The binder covers a mixed surface of strands, loops and a short stretch of helix on a bacterial protein containing a BPTI/Kunitz inhibitor domain. Aromatic and aliphatic side chains lie there alongside acidic ones and exposed backbone. The binder is a nanobody, and its residues are numbered sequentially rather than by an antibody scheme. All the structures and binding effects described here are predicted by computation, and none is measured.

Target sequence: MRYTLILFIIFLSSCDIFDDEGDQLGTCVFYELNTNYDPPLNEYDCWDDISQTACGGTWYLDQSCSEFCEEKQNEQYTLCNTY

Starting nanobody: QVQLVESGGGLVQAGGSLRLSCAASGRTDSIKAMGWFRQAPGKEREIVGAIVWKYGAKYYADSVRGRVTISRDYAQNTVYLQMNSLKPEDTAVYYCAAEDERSRGKLSRRDSYDYWGQGTQVTVSS

Computed backbone of the complex, before any changes:
């Protein structure tokens, strides 16, 4: 029996996702007050699997877009979009 | 799932008015937004306007802003599109659409809508 294969499977199932540079991938969030709506809406746009260096918005390591937007459901006049 | 039924289409003279209705049924408690789209011959389906179900916030495409009004009836899960000052270029098939709360994308985009009605023809004669 090859214990090396078992350890490799365990590591794969628990590994974080990384890009080509070895950077950790997280969640990238952008915010705007969208006045094209009447009344205006607080609008969040969220992308999973973005490196911190590639994120032009707010970056989170340990939170998915699903989790981020679930928290935003309790805020009034708020849209949270996932992609 | 969600079923959408449009009504109110027809023939109207330029400068006239028309009111479209869309009744939603089924699992309507998961609806995030409802929208009106139109497709003229030879063109892609485009947004006319949308209403965010939770807040009643309204969005209108620039091409119709000031000439259309979206409203809703909470008791009947129905949205309306009131169209005024109609022009021949408003001639199209008008579709009602609904966005589920789990949908991806923005409310102004066609691909964020999961449920569609069969459409109702609006013809504006000159």
């Amino acid at each position: 029996m090859r214990y090396t294969l078992i350890l490799f499977i365990i590591f794969l199932s628990s590994c974080d996702i990384f890009d080509d540079e070895g950077d950790q991938l997280g969640t990238c969030v952008f915010y705007e007050l969208n006045t094209n709506y009447d009344p205006p809406l607080n609008e969040y746009d969220c992308w999973d699997d973005i490196s911190q260096t590639a994120c032009g918005g707010t970056w989170y390591l340990d939170q998915s877009c699903s989790e981020f937007c679930e928290e935003k459901q309790n805020e009034q006049y708020t849209l949270c979009n996932t992609y | 799932q969600v079923q959408l039924v449009e009504s109110g289409g027809g023939l109207v003279q330029a400068g006239g008015s028309l009111r479209l209705s869309c009744a939603a049924s089924g699992r309507t408690d998961s609806i995030k937004a409802m929208g009106w789209f139109r497709q003229a011959p030879g063109k892609e389906r485009e947004i006319v306007g949308a209403i965010v179900w939770k807040y009643g916030a309204k969005y209108y495409a620039d091409s119709v802003r000031g000439r259309v009004t979206i409203s809703r009836d909470y008791a009947q899960n129905t949205v309306y599109l009131q169209m005024n000052s109609l022009k021949p270029e408003d001639t199209a098939v008008y579709y009602c659409a609904a966005e589920d709360e789990r949908s991806r994308g923005k409310l102004s985009r066609r691909d964020s809508y999961d449920y569609w009605g069969q459409g109702t023809q609006v013809t504006v004669s000159s």

At the start, the binder's CDR2 lies against target loops: V52, A57 and Y59 gather around the target's Y37, while Y55 reaches its E75 to T78 segment. In CDR3, R104 and G105 meet the target's T82 and Y83, and K106 pairs with its E43 and D45. Each round edits the running best and is compared with it.

The first round makes L107R in CDR3, and the result is inferior by the score. Leucine rests against the target's Y37 and L79, whereas the arginine variant has no reliable docked pose. A charged group is probably ill suited to this hydrophobic spot.

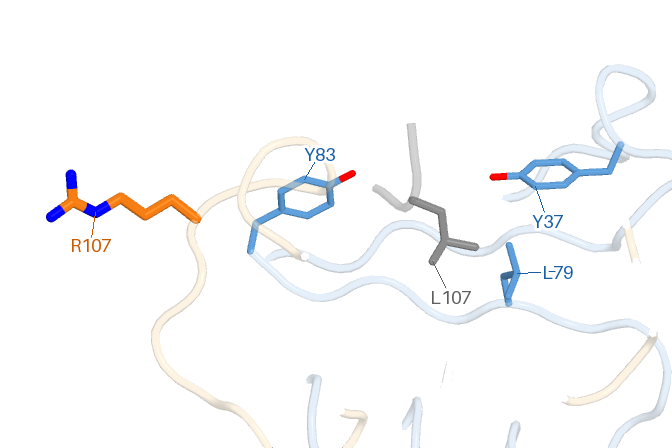
L107R, laid onto the earlier pose near target Y37, L79 and Y83, with the old side chain gray, the new one orange and the target's residues blue. The close-ups each come from a single predicted structure, whose polar contacts are dashed; only those that persist from model to model count as bonds in the text.

At the same position, L107V proves superior by the score and becomes the running best. Valine keeps the contact with the target's Y37 and gives up L79. A compact hydrophobic group may fit more easily, although the contacts alone do not explain the gain.

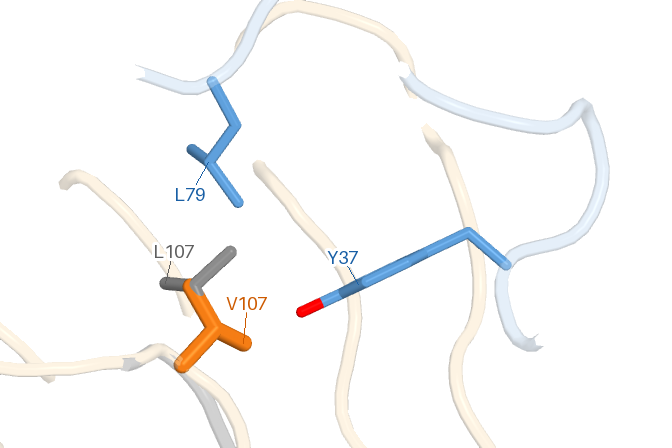
L107V beside target Y37 and L79.

Next comes A57P in CDR2, which the score finds inferior. Alanine touches the target's Y37 and L41, but proline retains only L41, and the binder's Y55 loses its hydrogen bonds to the backbone of target E75, Y77 and T78. Proline's constrained backbone may distort the loop that positions Y55.

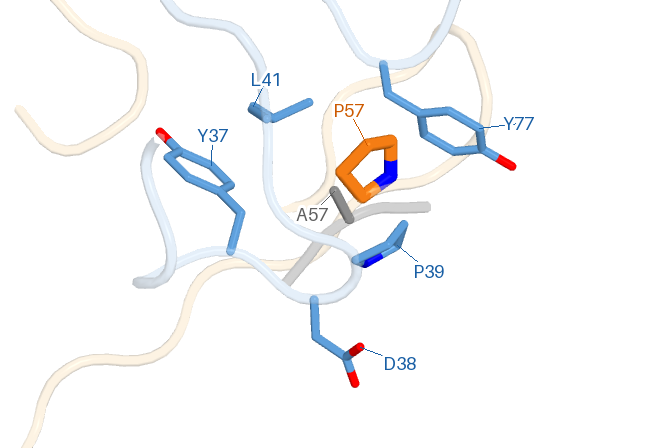
A57P with target Y37, D38, P39, L41 and Y77.

With Y59F, also in CDR2, the score is essentially unchanged, and the edit is not kept. Either ring lies against the target's N36 and Y37, so the hydroxyl appears dispensable.

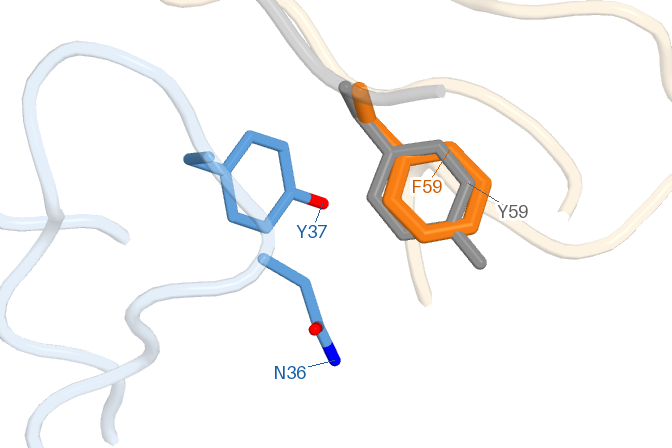
Y59F against target N36 and Y37.

The CDR3 pair G105P and K106Y is far inferior by the score. Before the edits, G105 shares a backbone hydrogen bond with the target's T82 and K106 forms a salt bridge with its D45; afterwards the binder cannot be placed with confidence. Proline lacks an amide hydrogen and tyrosine a positive charge, so either could contribute.

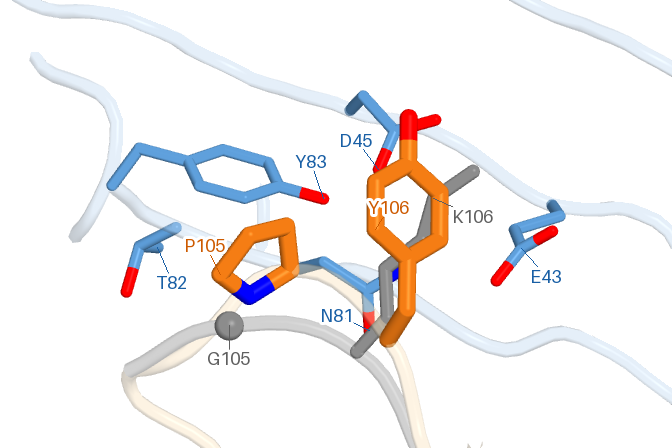
G105P and K106Y, laid onto the earlier pose near target E43, D45, N81, T82 and Y83.

V107W yields a design far inferior by the score. Valine's contact with the target's Y37 gives way to an uncertain pose. Tryptophan is hydrophobic but bulky, and together with the leucine and arginine results this suggests that room here is limited.

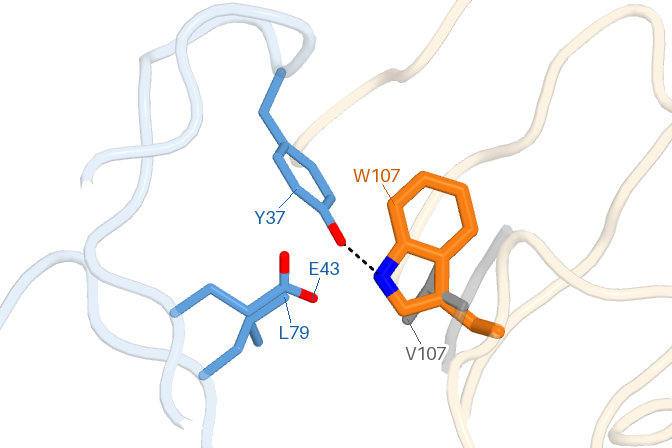
V107W near target Y37, E43 and L79.

Combining Y55V in CDR2 with S108G in CDR3 is inferior by the score. Y55 lies against the target's L41, Q76, Y77 and T78 and hydrogen bonds to the backbone of E75, Y77 and T78. Valine only grazes L41, Y77 and T78, and the binder's K54 loses its bond to the backbone of target Q73. Position 108 just brushes the target's Y37 either way, so losing the tyrosine is the likelier cause, though it is not tested alone.

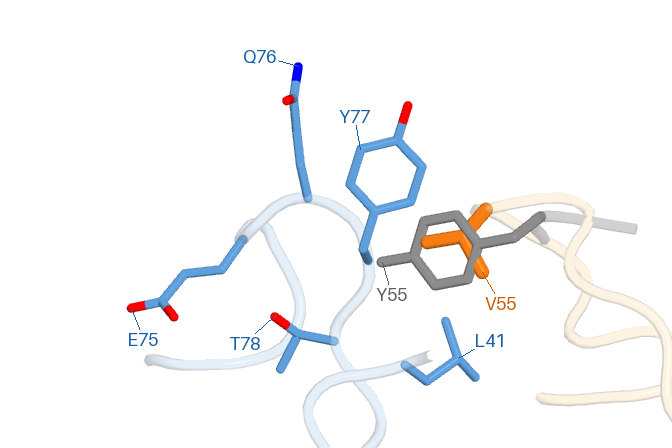
Y55V with target L41, E75, Q76, Y77 and T78.

The following round joins R104S and G105Q in CDR3, and by the score it is inferior. Serine still touches the target's T82 and now makes the backbone bond to it that G105 made, but arginine's packing and hydrogen bond with Y83 are gone. Glutamine only skims the target's N81 and T82. The loop seems to resettle with less contact, and the two effects cannot be separated.

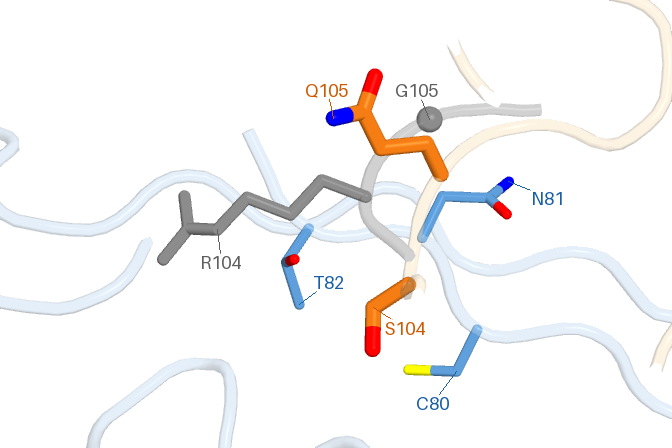
R104S and G105Q near target C80, N81 and T82, with the old binder laid onto the new pose.

K106R, in CDR3, is superior by the score and joins V107 in the running best. Lysine in the preceding design pairs only with the target's D45, while arginine forms salt bridges with E32, E43 and D45 and also lies along E43. Its broad guanidinium group can engage several carboxylates at once, a plausible source of the gain.

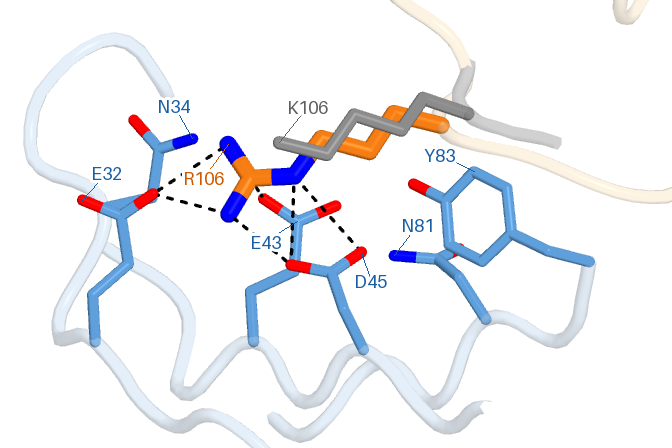
K106R among target E32, N34, E43, D45, N81 and Y83.

When Y55V is paired with R106N, the design is far inferior by the score. Valine again makes only glancing contacts. Asparagine trades the salt bridges for contact with the target's N81 and a hydrogen bond to its Y83. The binder's K32 gains bonds to target C80 and N81, but these apparently cannot offset changes to both loops.

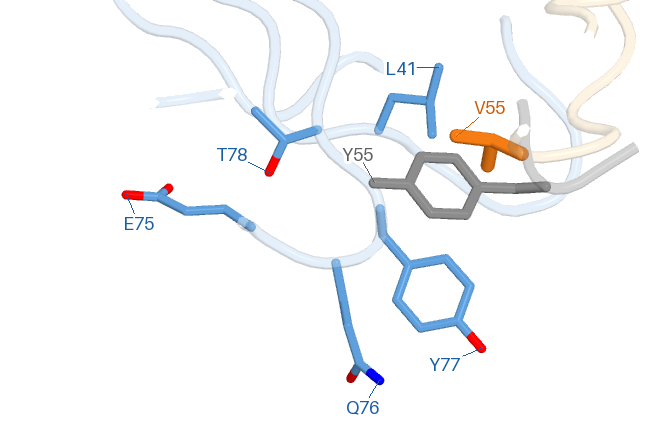
Y55V beside target L41, E75, Q76, Y77 and T78.

The CDR2 edit K58I leaves the score about level and is set aside. Both residues hydrogen bond to the target's D38 backbone to backbone, an interaction that needs no particular side chain.

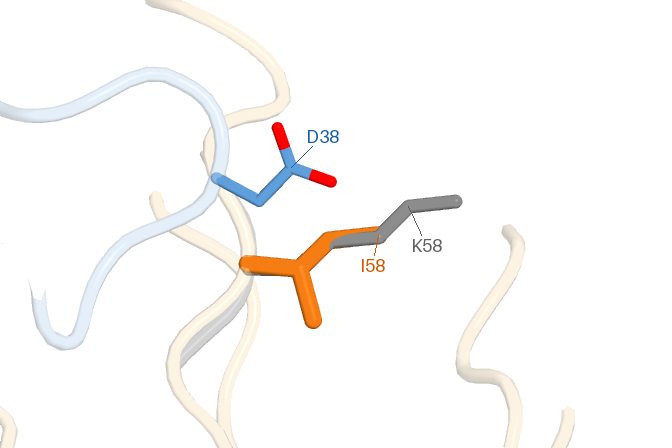
K58I next to target D38.

Y59F together with R106G comes out inferior by the score. Phenylalanine preserves the packing on the target's N36 and Y37, whereas glycine loses the salt bridges and scarcely reaches N81 and Y83. Since Y59F alone made little difference earlier, R106G is the probable cause.

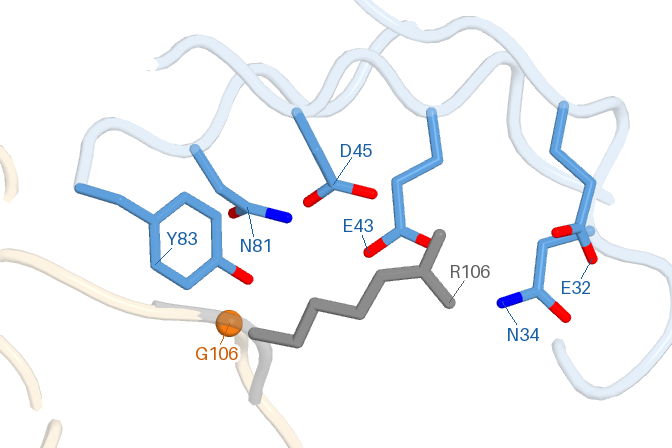
R106G with target E32, N34, E43, D45, N81 and Y83.

The score rates Y55S with R106N far inferior. Two short polar residues replace the ring along the target's E75 to T78 segment and the charge at its acidic cluster, and no dependable pose remains. As in the similar pairing with valine, weakening both loops together seems poorly tolerated.

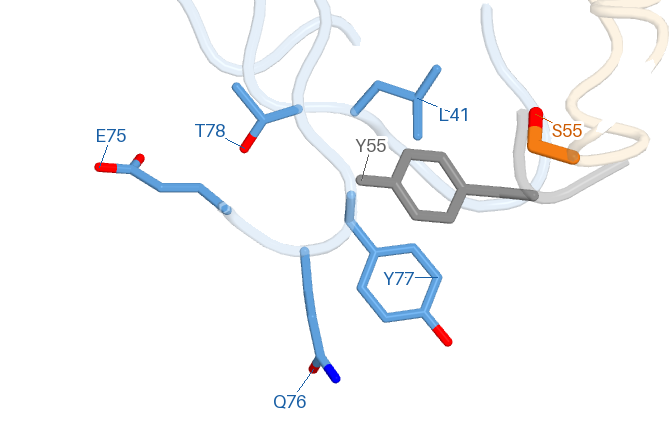
Y55S, laid onto the earlier pose near target L41, E75, Q76, Y77 and T78.

Two CDR3 edits, R106Q and R109Q, give a design inferior by the score. Q106 still lies along the target's E43 and hydrogen bonds to D45, but it cannot form salt bridges. At 109, packing on the target's Y83 dwindles to a light touch. Either loss could matter on this evidence.

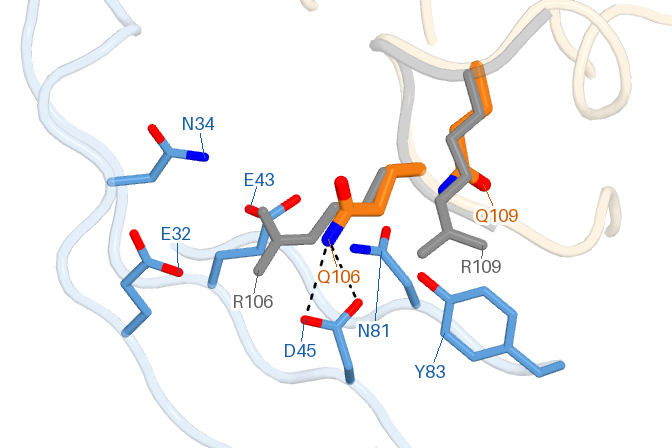
R106Q and R109Q near target E32, N34, E43, D45, N81 and Y83.

On its own, R109E is comparable by the score and is not carried forward. Glutamate also makes little contact with the target's Y83, so neither that packing nor the positive charge looks important. This points to R106Q as the more likely cost in the previous round.

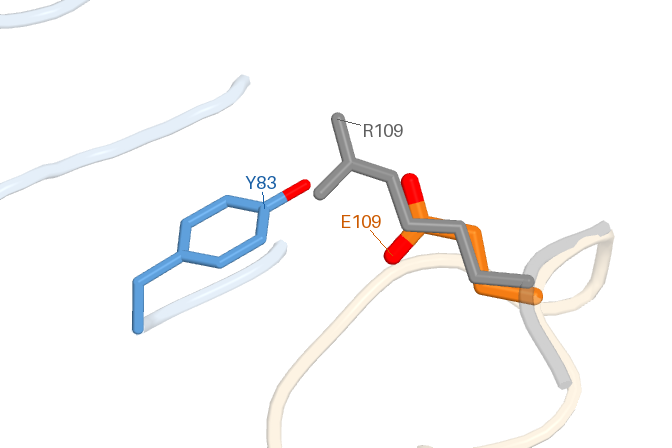
R109E beside target Y83.

R106P brings no clear change in the score, and arginine stays. The salt bridges disappear and the pose shifts: proline sits against the target's N81 and Y83, and the binder's V52 gains contacts with target Y37, L41 and L79. This new packing may compensate, which would make pairing with the acidic cluster just one workable arrangement.

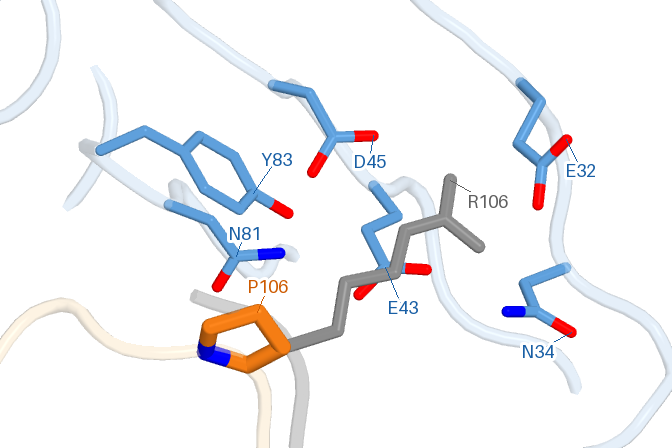
R106P with target E32, N34, E43, D45, N81 and Y83.

M34I in CDR1, combined with K58I in CDR2, is superior by the score, and both are kept. Position 34 has no persistent target contact before or after, and I58 retains the backbone bond to the target's D38. The binder's V52 and A57 regain target Y37 and A57 adds P39, while K54 and Y55 lose their contacts with target T78. K58I alone was neutral, so M34I may act indirectly on the loops, by itself or jointly with I58; the contacts do not settle this.

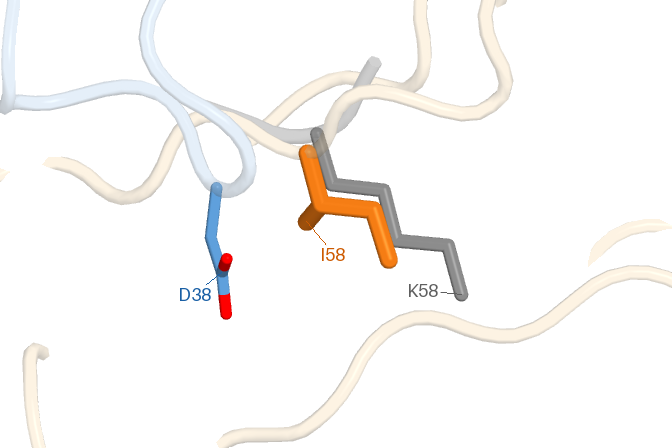
K58I at target D38.

The overall best design carries M34I, K58I, K106R and L107V. It is far superior to the start by the score, and its interface is predicted with confidence.

Final nanobody: QVQLVESGGGLVQAGGSLRLSCAASGRTDSIKAIGWFRQAPGKEREIVGAIVWKYGAIYYADSVRGRVTISRDYAQNTVYLQMNSLKPEDTAVYYCAAEDERSRGRVSRRDSYDYWGQGTQVTVSS

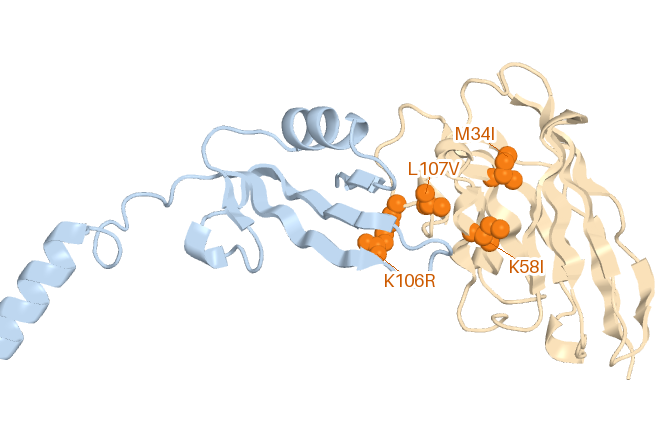
The whole final complex, with the target pale blue, the binder pale orange and the side chains that differ from the start as orange spheres.

For this target, the predictions favor a cluster of nonpolar contacts around its Y37, supplied by the binder's V52, A57, an aromatic ring at 59 and a compact hydrophobic residue at 107. They favor keeping tyrosine at 55, where it covers the target's L41, Q76 and Y77 and bonds to the nearby backbone, although that evidence comes from paired edits. Position 58 contributes a backbone bond to the target's D38, and its isoleucine is favored only in company with I34. In CDR3, the preferred arrangement keeps R104 and G105, with R104 ending up bonded to the target's Q73 and T82, and places arginine at 106 against the target's E43 and D45. Proline at 106 does about as well in a shifted pose, and position 109 is tolerant. The predictions weigh against arginine or tryptophan at 107, proline at 57, the tested double replacements within 104 to 106, and above all the loss of Y55 and R106 together.